Biochemist: What surface does this minibinder cover on its target, an unannotated protein from Actinomycetota?

The target sequence is: MGSKEIDMLEGLGSSFKAIADASFDSVMITAVAQNNEIIYANEAFETLTGYKVNDVIGKDPAFLQGPATDAGTIDRLREDLGADRQFAGRTINYRADGSPFIMHWRIVPVRAGGGDVTHHVAIQRVIVS

The starting binder is: SSEELETYIEIVKAFIEALGDDPRYERHKKNLRLLVRLIKAGKITAEDLEAFAEKNDRLLASGKIKKDPLGFIEDFIAYLEELDAQR

In silico complex, binder last:
Amino acid sequence: MGSKEIDMLEGLGSSFKAIADASFDSVMITAVAQNNEIIYANEAFETLTGYKVNDVIGKDPAFLQGPATDAGTIDRLREDLGADRQFAGRTINYRADGSPFIMHWRIVPVRAGGGDVTHHVAIQRVIVS
Amino acid sequence: SSEELETYIEIVKAFIEALGDDPRYERHKKNLRLLVRLIKAGKITAEDLEAFAEKNDRLLASGKIKKDPLGFIEDFIAYLEELDAQR
Repeated sequence: MGSKEIDMLEGLGSSFKAIADASFDSVMITAVAQNNEIIYANEAFETLTGYKVNDVIGKDPAFLQGPATDAGTIDRLREDLGADRQFAGRTINYRADGSPFIMHWRIVPVRAGGGDVTHHVAIQRVIVS
Repeated sequence: SSEELETYIEIVKAFIEALGDDPRYERHKKNLRLLVRLIKAGKITAEDLEAFAEKNDRLLASGKIKKDPLGFIEDFIAYLEELDAQR
């Protein structure tokens, strides 16, 4: 009842999970209808961030940001997504244990049926420095 | 449903684009593009995808196969190619 998990691919969720879980990189999907909250994240997301997937479903991914996150990069993210464009950028984000890392991520909008943007797909990776 | 499958297709296409030009994913993207074409051509049903994914999950859970980052898609494509060949 109170679960914020929404199976956006009713009956097909397992096949997408298998595809995304095969990814070397963190995959996260947000839904516009859910205030751009997380509806899916893969196992690599847990490895990268230290957060359990079940704990982040229904949250705005901004929770990964912190004191050293570059505001200019976040402003560009907001502008790109607000204009329904792709985003690619990098800045410091924070793991569940508070440790910083340089995250490089790309976000691609999804238009089911050719109309409005309905989802965003994010690929996230750490930049080793 | 047909609408749900269309949404699935568009999410997979966005995923392919988000992977970018990383050489690690060249084969994965090629396989995903083929998957999308087969779905659009009606060669794959929603039930086919779900059944294969559920079988793969069970084999992983029981330890009969190891997690292979690209293995699921490659195994599924091989399965579909074999079905096509059987006439």

Structural biologist: It covers a largely hydrophobic patch, where the target's helical L12, F16 and I19 lie beside strands carrying V108, V121 and I123. The target's D25 and R125 form a charged edge. All structures and binding outcomes here are computed predictions, not measurements.

Biochemist: How would you characterise the first round, I to L at position 11?

Structural biologist: Predicted binding is unchanged, so the starting design remains the current lead. In helix 1, leucine keeps isoleucine's contacts with target F16 and V110 and adds L9. Either hydrophobic shape seems to fit.

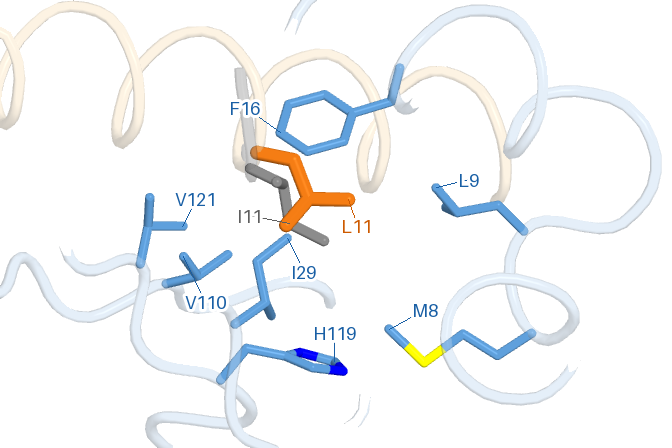
I to L at position 11 near target L9, F16 and V110, with the old side chain gray, the new one orange and target residues blue. Here and below, any dashes link polar atoms that lie close in one sampled model; the discussion ignores those that don't recur across predictions.

Biochemist: What happens to affinity with G to M at position 20, P to I at 69 and L to I at 70?

Structural biologist: Predicted affinity falls sharply. Of these binder residues, only P69 in helix 4 had a steady contact, with target A22. The variant cannot be placed reliably on the target, so contacts cannot explain the loss.

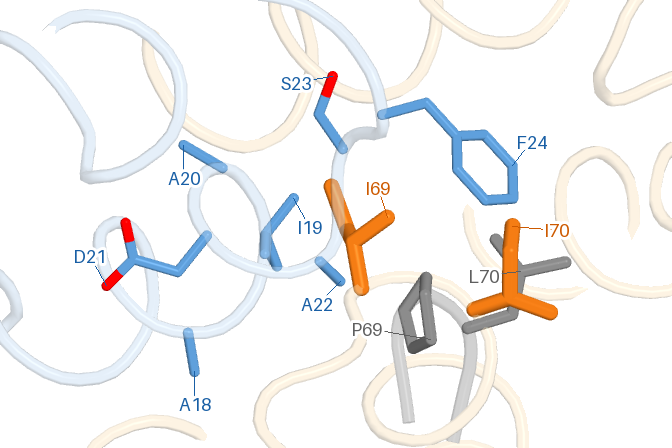
P to I at position 69 and L to I at 70, overlaid on the earlier pose near target A22 and F24.

Biochemist: What's the likely effect of I to V at position 39?

Structural biologist: No real change is expected. Neither side chain at this helix 2 position steadily contacts the target.

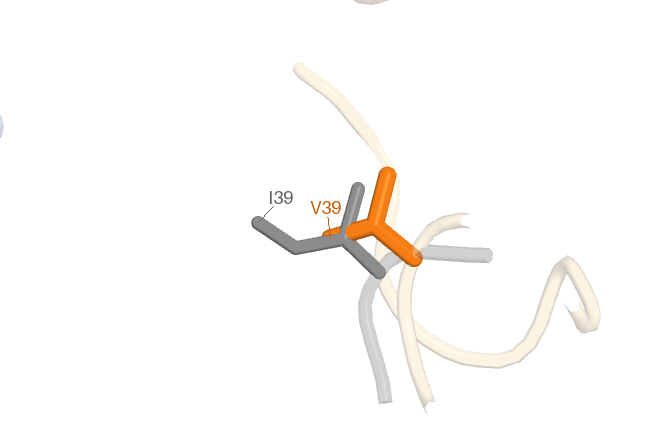
I to V at position 39, with no target residue close enough to draw.

Biochemist: Characterise L to I at position 19, Y to F at 25 and K to E at 67.

Structural biologist: Modelled binding is impaired. Binder I19 draws closer to target I123 and R125, but F25, lacking the hydroxyl, loses hydrogen bonds to target S23, F24 and D25. The charge reversal in the binder's loop removes a salt bridge to target E43. Either loss could contribute.

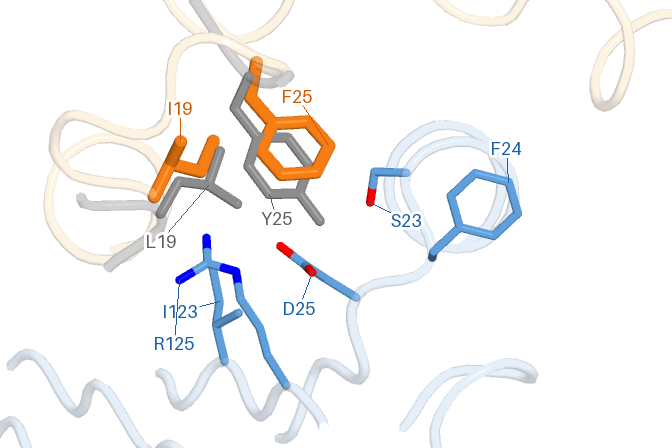
Y to F at position 25 and L to I at 19, near target S23, D25, I123 and R125.

Biochemist: What does L to M at position 35 do to affinity?

Structural biologist: Computed affinity holds steady. From helix 2, methionine rests against target I19, which leucine only grazed, but that alone brings no clear benefit.

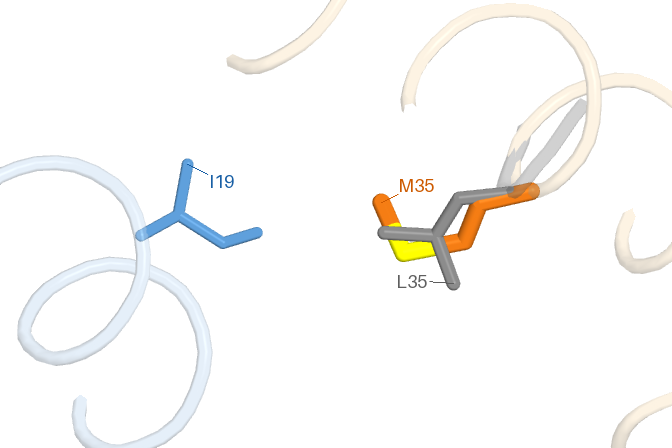
L to M at position 35, beside target I19.

Biochemist: What should we expect from E to K at position 6?

Structural biologist: Little change in predicted binding. This helix 1 residue merely brushes a target loop, at G113 before and A112 after, which may be why either charge is tolerated.

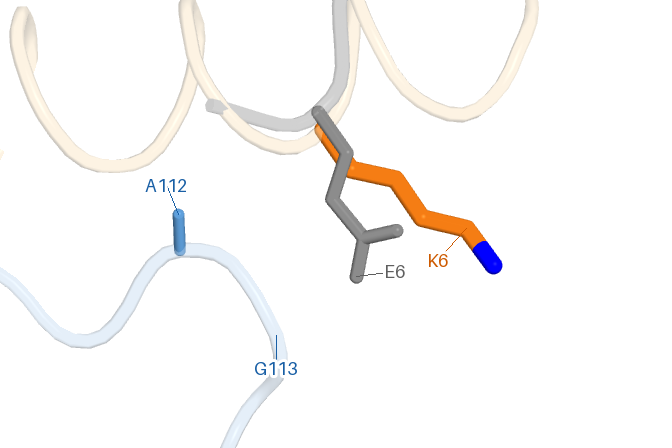
E to K at position 6, near target A112 and G113.

Biochemist: How does binding fare with Y to R at position 8, E to R at 10 and R to L at 24?

Structural biologist: It is predicted to weaken. Binder R8 loses tyrosine's contact with target F16 and its hydrogen bond to S15, while binder L24 gives up target F24 and the salt bridge to D25. Binder R10 gains a hydrogen bond to the backbone of target R111, but the individual effects cannot be separated.

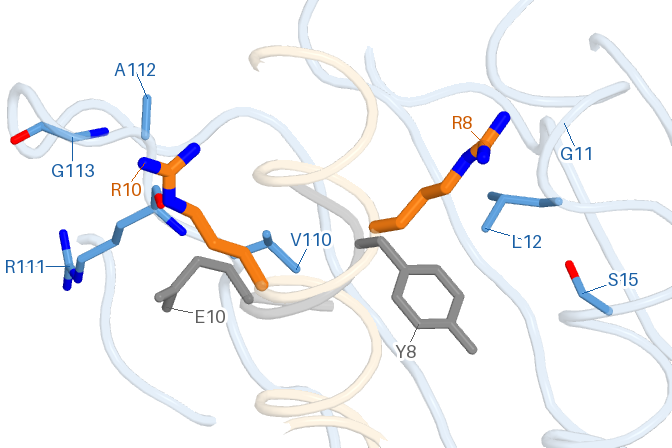
Y to R at position 8 and E to R at 10, near target L12, S15, R111 and A112.

Biochemist: What happens to affinity with Y to S at position 25, S to D at 62 and K to P at 67?

Structural biologist: Predicted affinity stays about level. The binder loses Y25's hydrogen bonds and the salt bridges from K67 and R24, while position 62 stays out of contact. Binder H28 now meets target S23, but the contacts don't really explain why so much loss is tolerated.

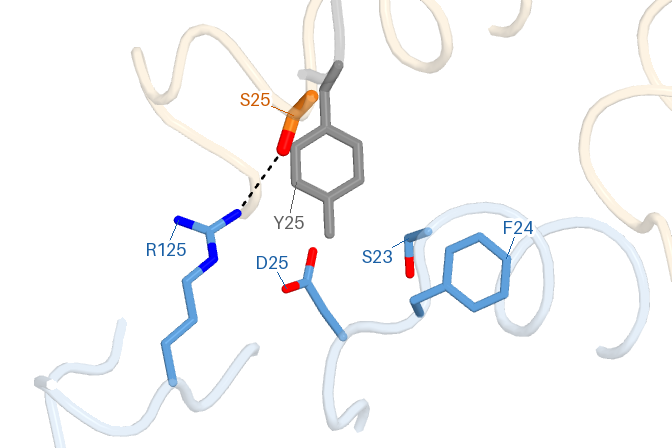
Y to S at position 25, near target S23, F24, D25 and R125.

Biochemist: What's the likely effect of H to F at position 28, L to M at 35 and V to L at 36?

Structural biologist: A predicted gain, and this becomes the current lead. In helix 2, F28 lies against target I19 and A22, where histidine only skimmed I19. Binder M35 also reaches I19, L36 makes no steady contact, and binder V12 and F15 pick up target F16. Position 35 did little alone, so phenylalanine covering a hydrophobic spot is a plausible cause, though it is not isolated.

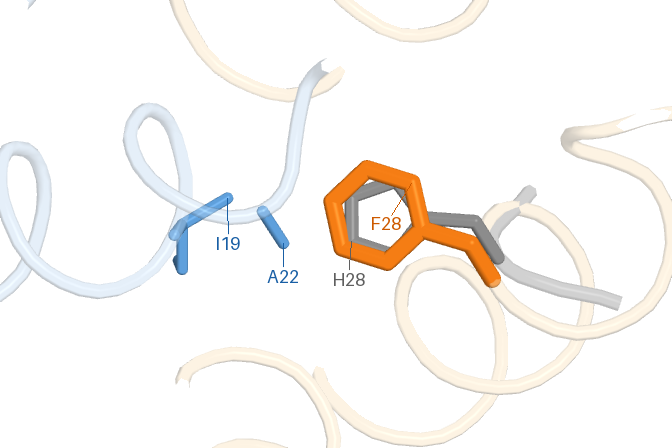
H to F at position 28, beside target I19 and A22.

Biochemist: On that lead, characterise A to L at position 78.

Structural biologist: Modelled binding is essentially unchanged. This helix 4 site has no steady target contact, even with the larger side chain.

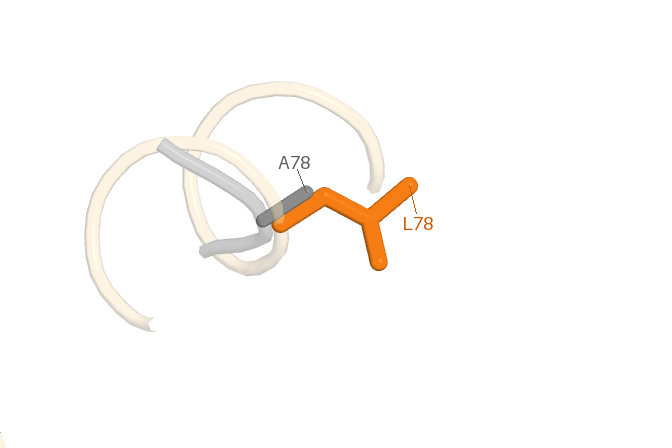
A to L at position 78, with no target residue within drawing range.

Biochemist: How does affinity respond to V to Y at position 12?

Structural biologist: It falls in the prediction. Valine in helix 1 touches target F16; tyrosine adds target L12 and I19, plus hydrogen bonds to the backbone. However, binder T7 and Y8 lose contacts, suggesting that the bulky ring shifts how the helix sits.

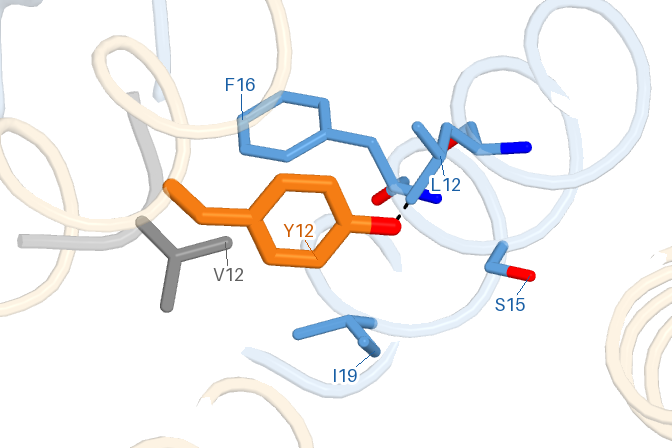
V to Y at position 12, near target L12, F16 and I19.

Biochemist: What's likely with N to A at position 31?

Structural biologist: No real change is predicted. Neither residue engages the target from this helix 2 site, and small gains and losses elsewhere appear to balance.

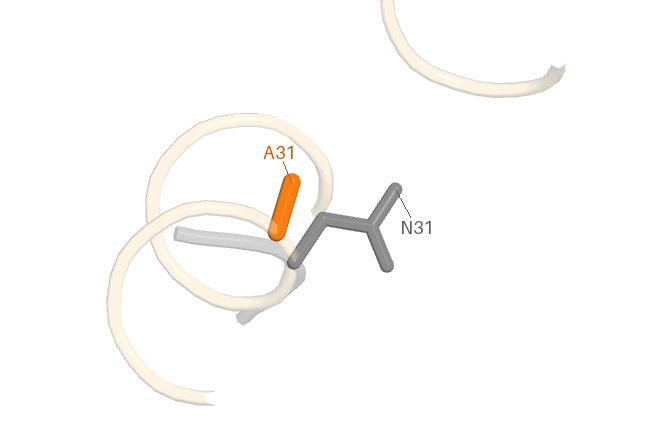
N to A at position 31, with no target residue near enough to show.

Biochemist: How would you describe binding after Y to G at position 8?

Structural biologist: Impaired, according to the prediction. The tyrosine spans target L12, S15 and F16, whereas glycine hardly reaches L9 and L12. That probably uncovers hydrophobic surface, and glycine may also destabilise helix 1.

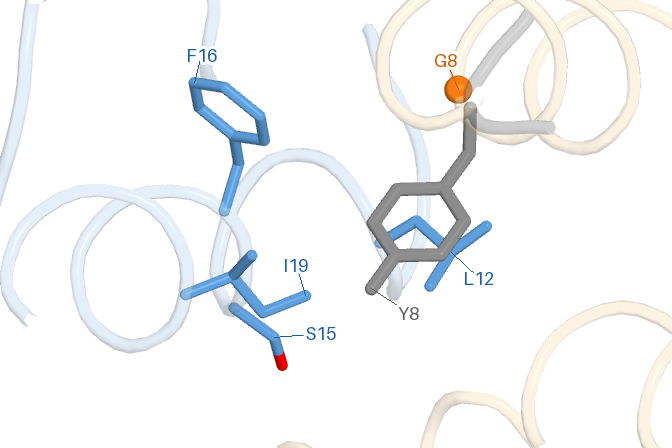
Y to G at position 8, near target L12, S15 and F16.

Biochemist: What happens to affinity with A to E at position 51?

Structural biologist: Computed affinity holds steady. This helix 3 position has no lasting target contact before or after gaining the charge.

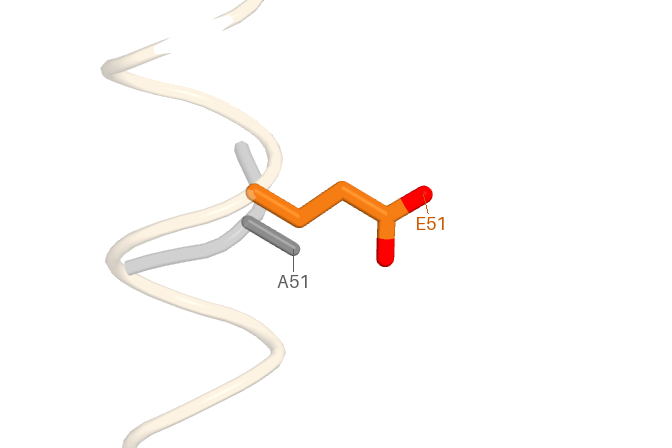
A to E at position 51, with no target residue close enough to draw.

Biochemist: What's the likely effect of Y to F at position 79?

Structural biologist: A gain in binding is predicted, and the mutation joins the current lead. Neither ring, in helix 4, steadily touches the target. Elsewhere, binder D68 and P69 gain target F24 and binder L5 gains target L12, while some other contacts lapse. Removing the hydroxyl may adjust the binder's internal packing, an indirect effect that the contacts cannot establish.

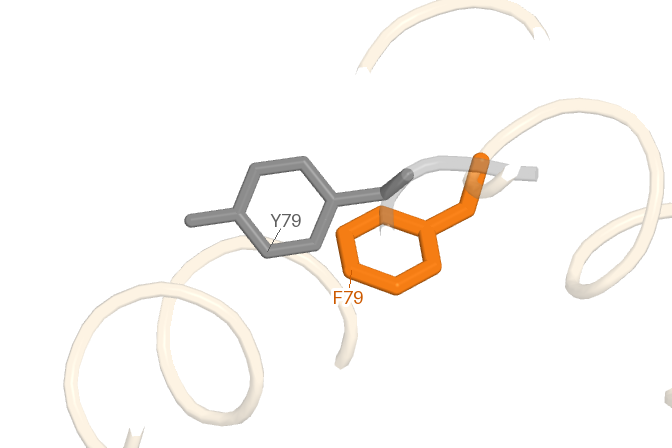
Y to F at position 79, with no target residue within drawing range.

Biochemist: Characterise R to E at position 24.

Structural biologist: Predicted binding is severely impaired. Arginine in helix 2 lies against target F24 and pairs with D25; glutamate does neither. That salt bridge vanished harmlessly in the round with serine at position 25, so repulsion from target D25 may matter more than the missing bridge.

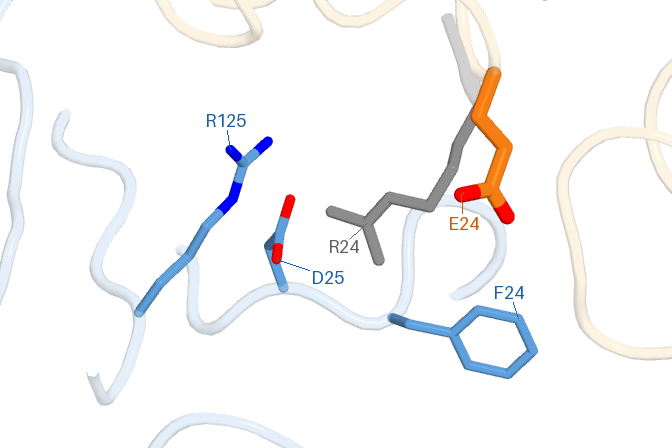
R to E at position 24, near target F24, D25 and R125.

Biochemist: Where does affinity go with E to Q at position 10, E to Y at 17 and F to A at 28?

Structural biologist: Modelled affinity drops steeply. Binder Q10 loosens its hold on target A112, while binder Y17 keeps glutamate's contacts with target Q86 and V108. Alanine at position 28 no longer reaches target I19 and A22. That fits a useful role for the ring, although the other mutations may share the blame.

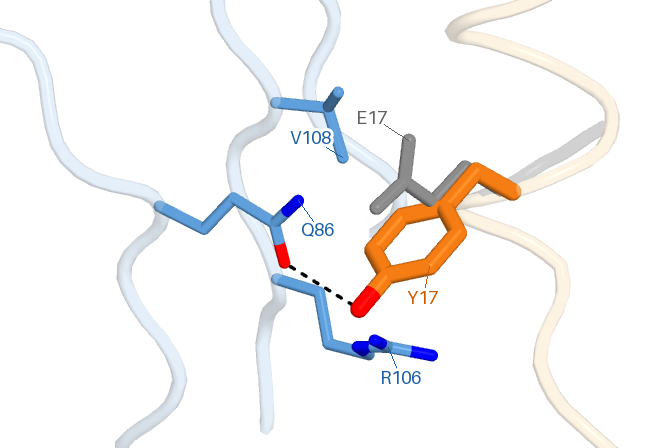
E to Y at position 17, near target Q86, R106 and V108.

Biochemist: What should we expect from A to E at position 53?

Structural biologist: A large predicted loss. Alanine in helix 3 sits against target S14 and S15. Glutamate adds hydrogen bonds to S15, but binder F15 loses target F16 and binder L49 loses target L12. The site is probably too tight for a long, charged side chain.

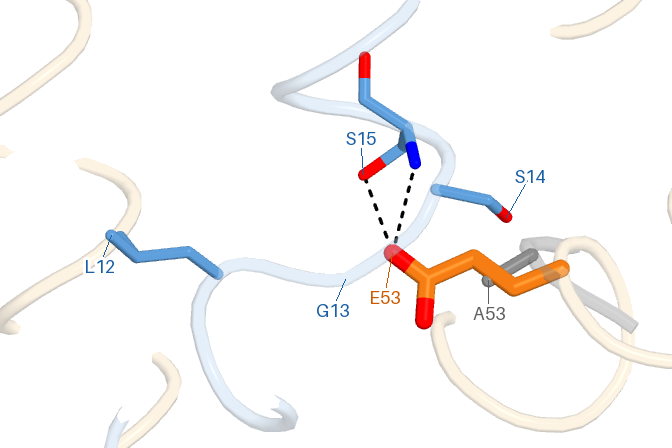
A to E at position 53 near target G13, S14 and S15, with the old binder overlaid on the new pose.

Biochemist: Which design comes out best overall?

Structural biologist: The current lead, predicted to bind far better than the start. It carries H to F at position 28, L to M at 35, V to L at 36 and Y to F at 79.

Its sequence is: SSEELETYIEIVKAFIEALGDDPRYERFKKNLRLMLRLIKAGKITAEDLEAFAEKNDRLLASGKIKKDPLGFIEDFIAFLEELDAQR

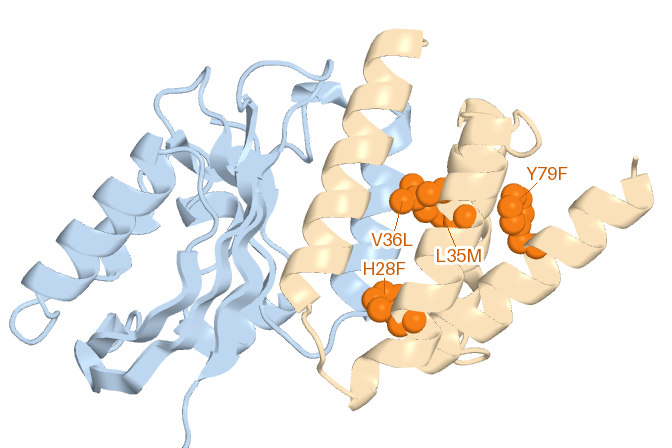
The final complex, with the target pale blue, the binder pale orange and side chains that differ from the start as orange spheres.

Biochemist: So what does this target want from a binder?

Structural biologist: The predictions favor hydrophobic cover over target L12, F16, I19 and A22. The binder supplies it with rings at positions 8 and 28, isoleucine or leucine at 11, and support from L32, M35 and F72. Binder F15, never varied, bridges the target's helix and strands. Away from the interface, phenylalanine is preferred to tyrosine at 79.

They also favor compact residues where the fit is close, valine at binder position 12 and alanine at 53, and arginine at 24 facing target D25. They disfavor glutamate at 24 or 53, stripping the ring from 8, and tyrosine at 12. On this surface, extra hydrogen bonds do not appear to repay disturbed packing.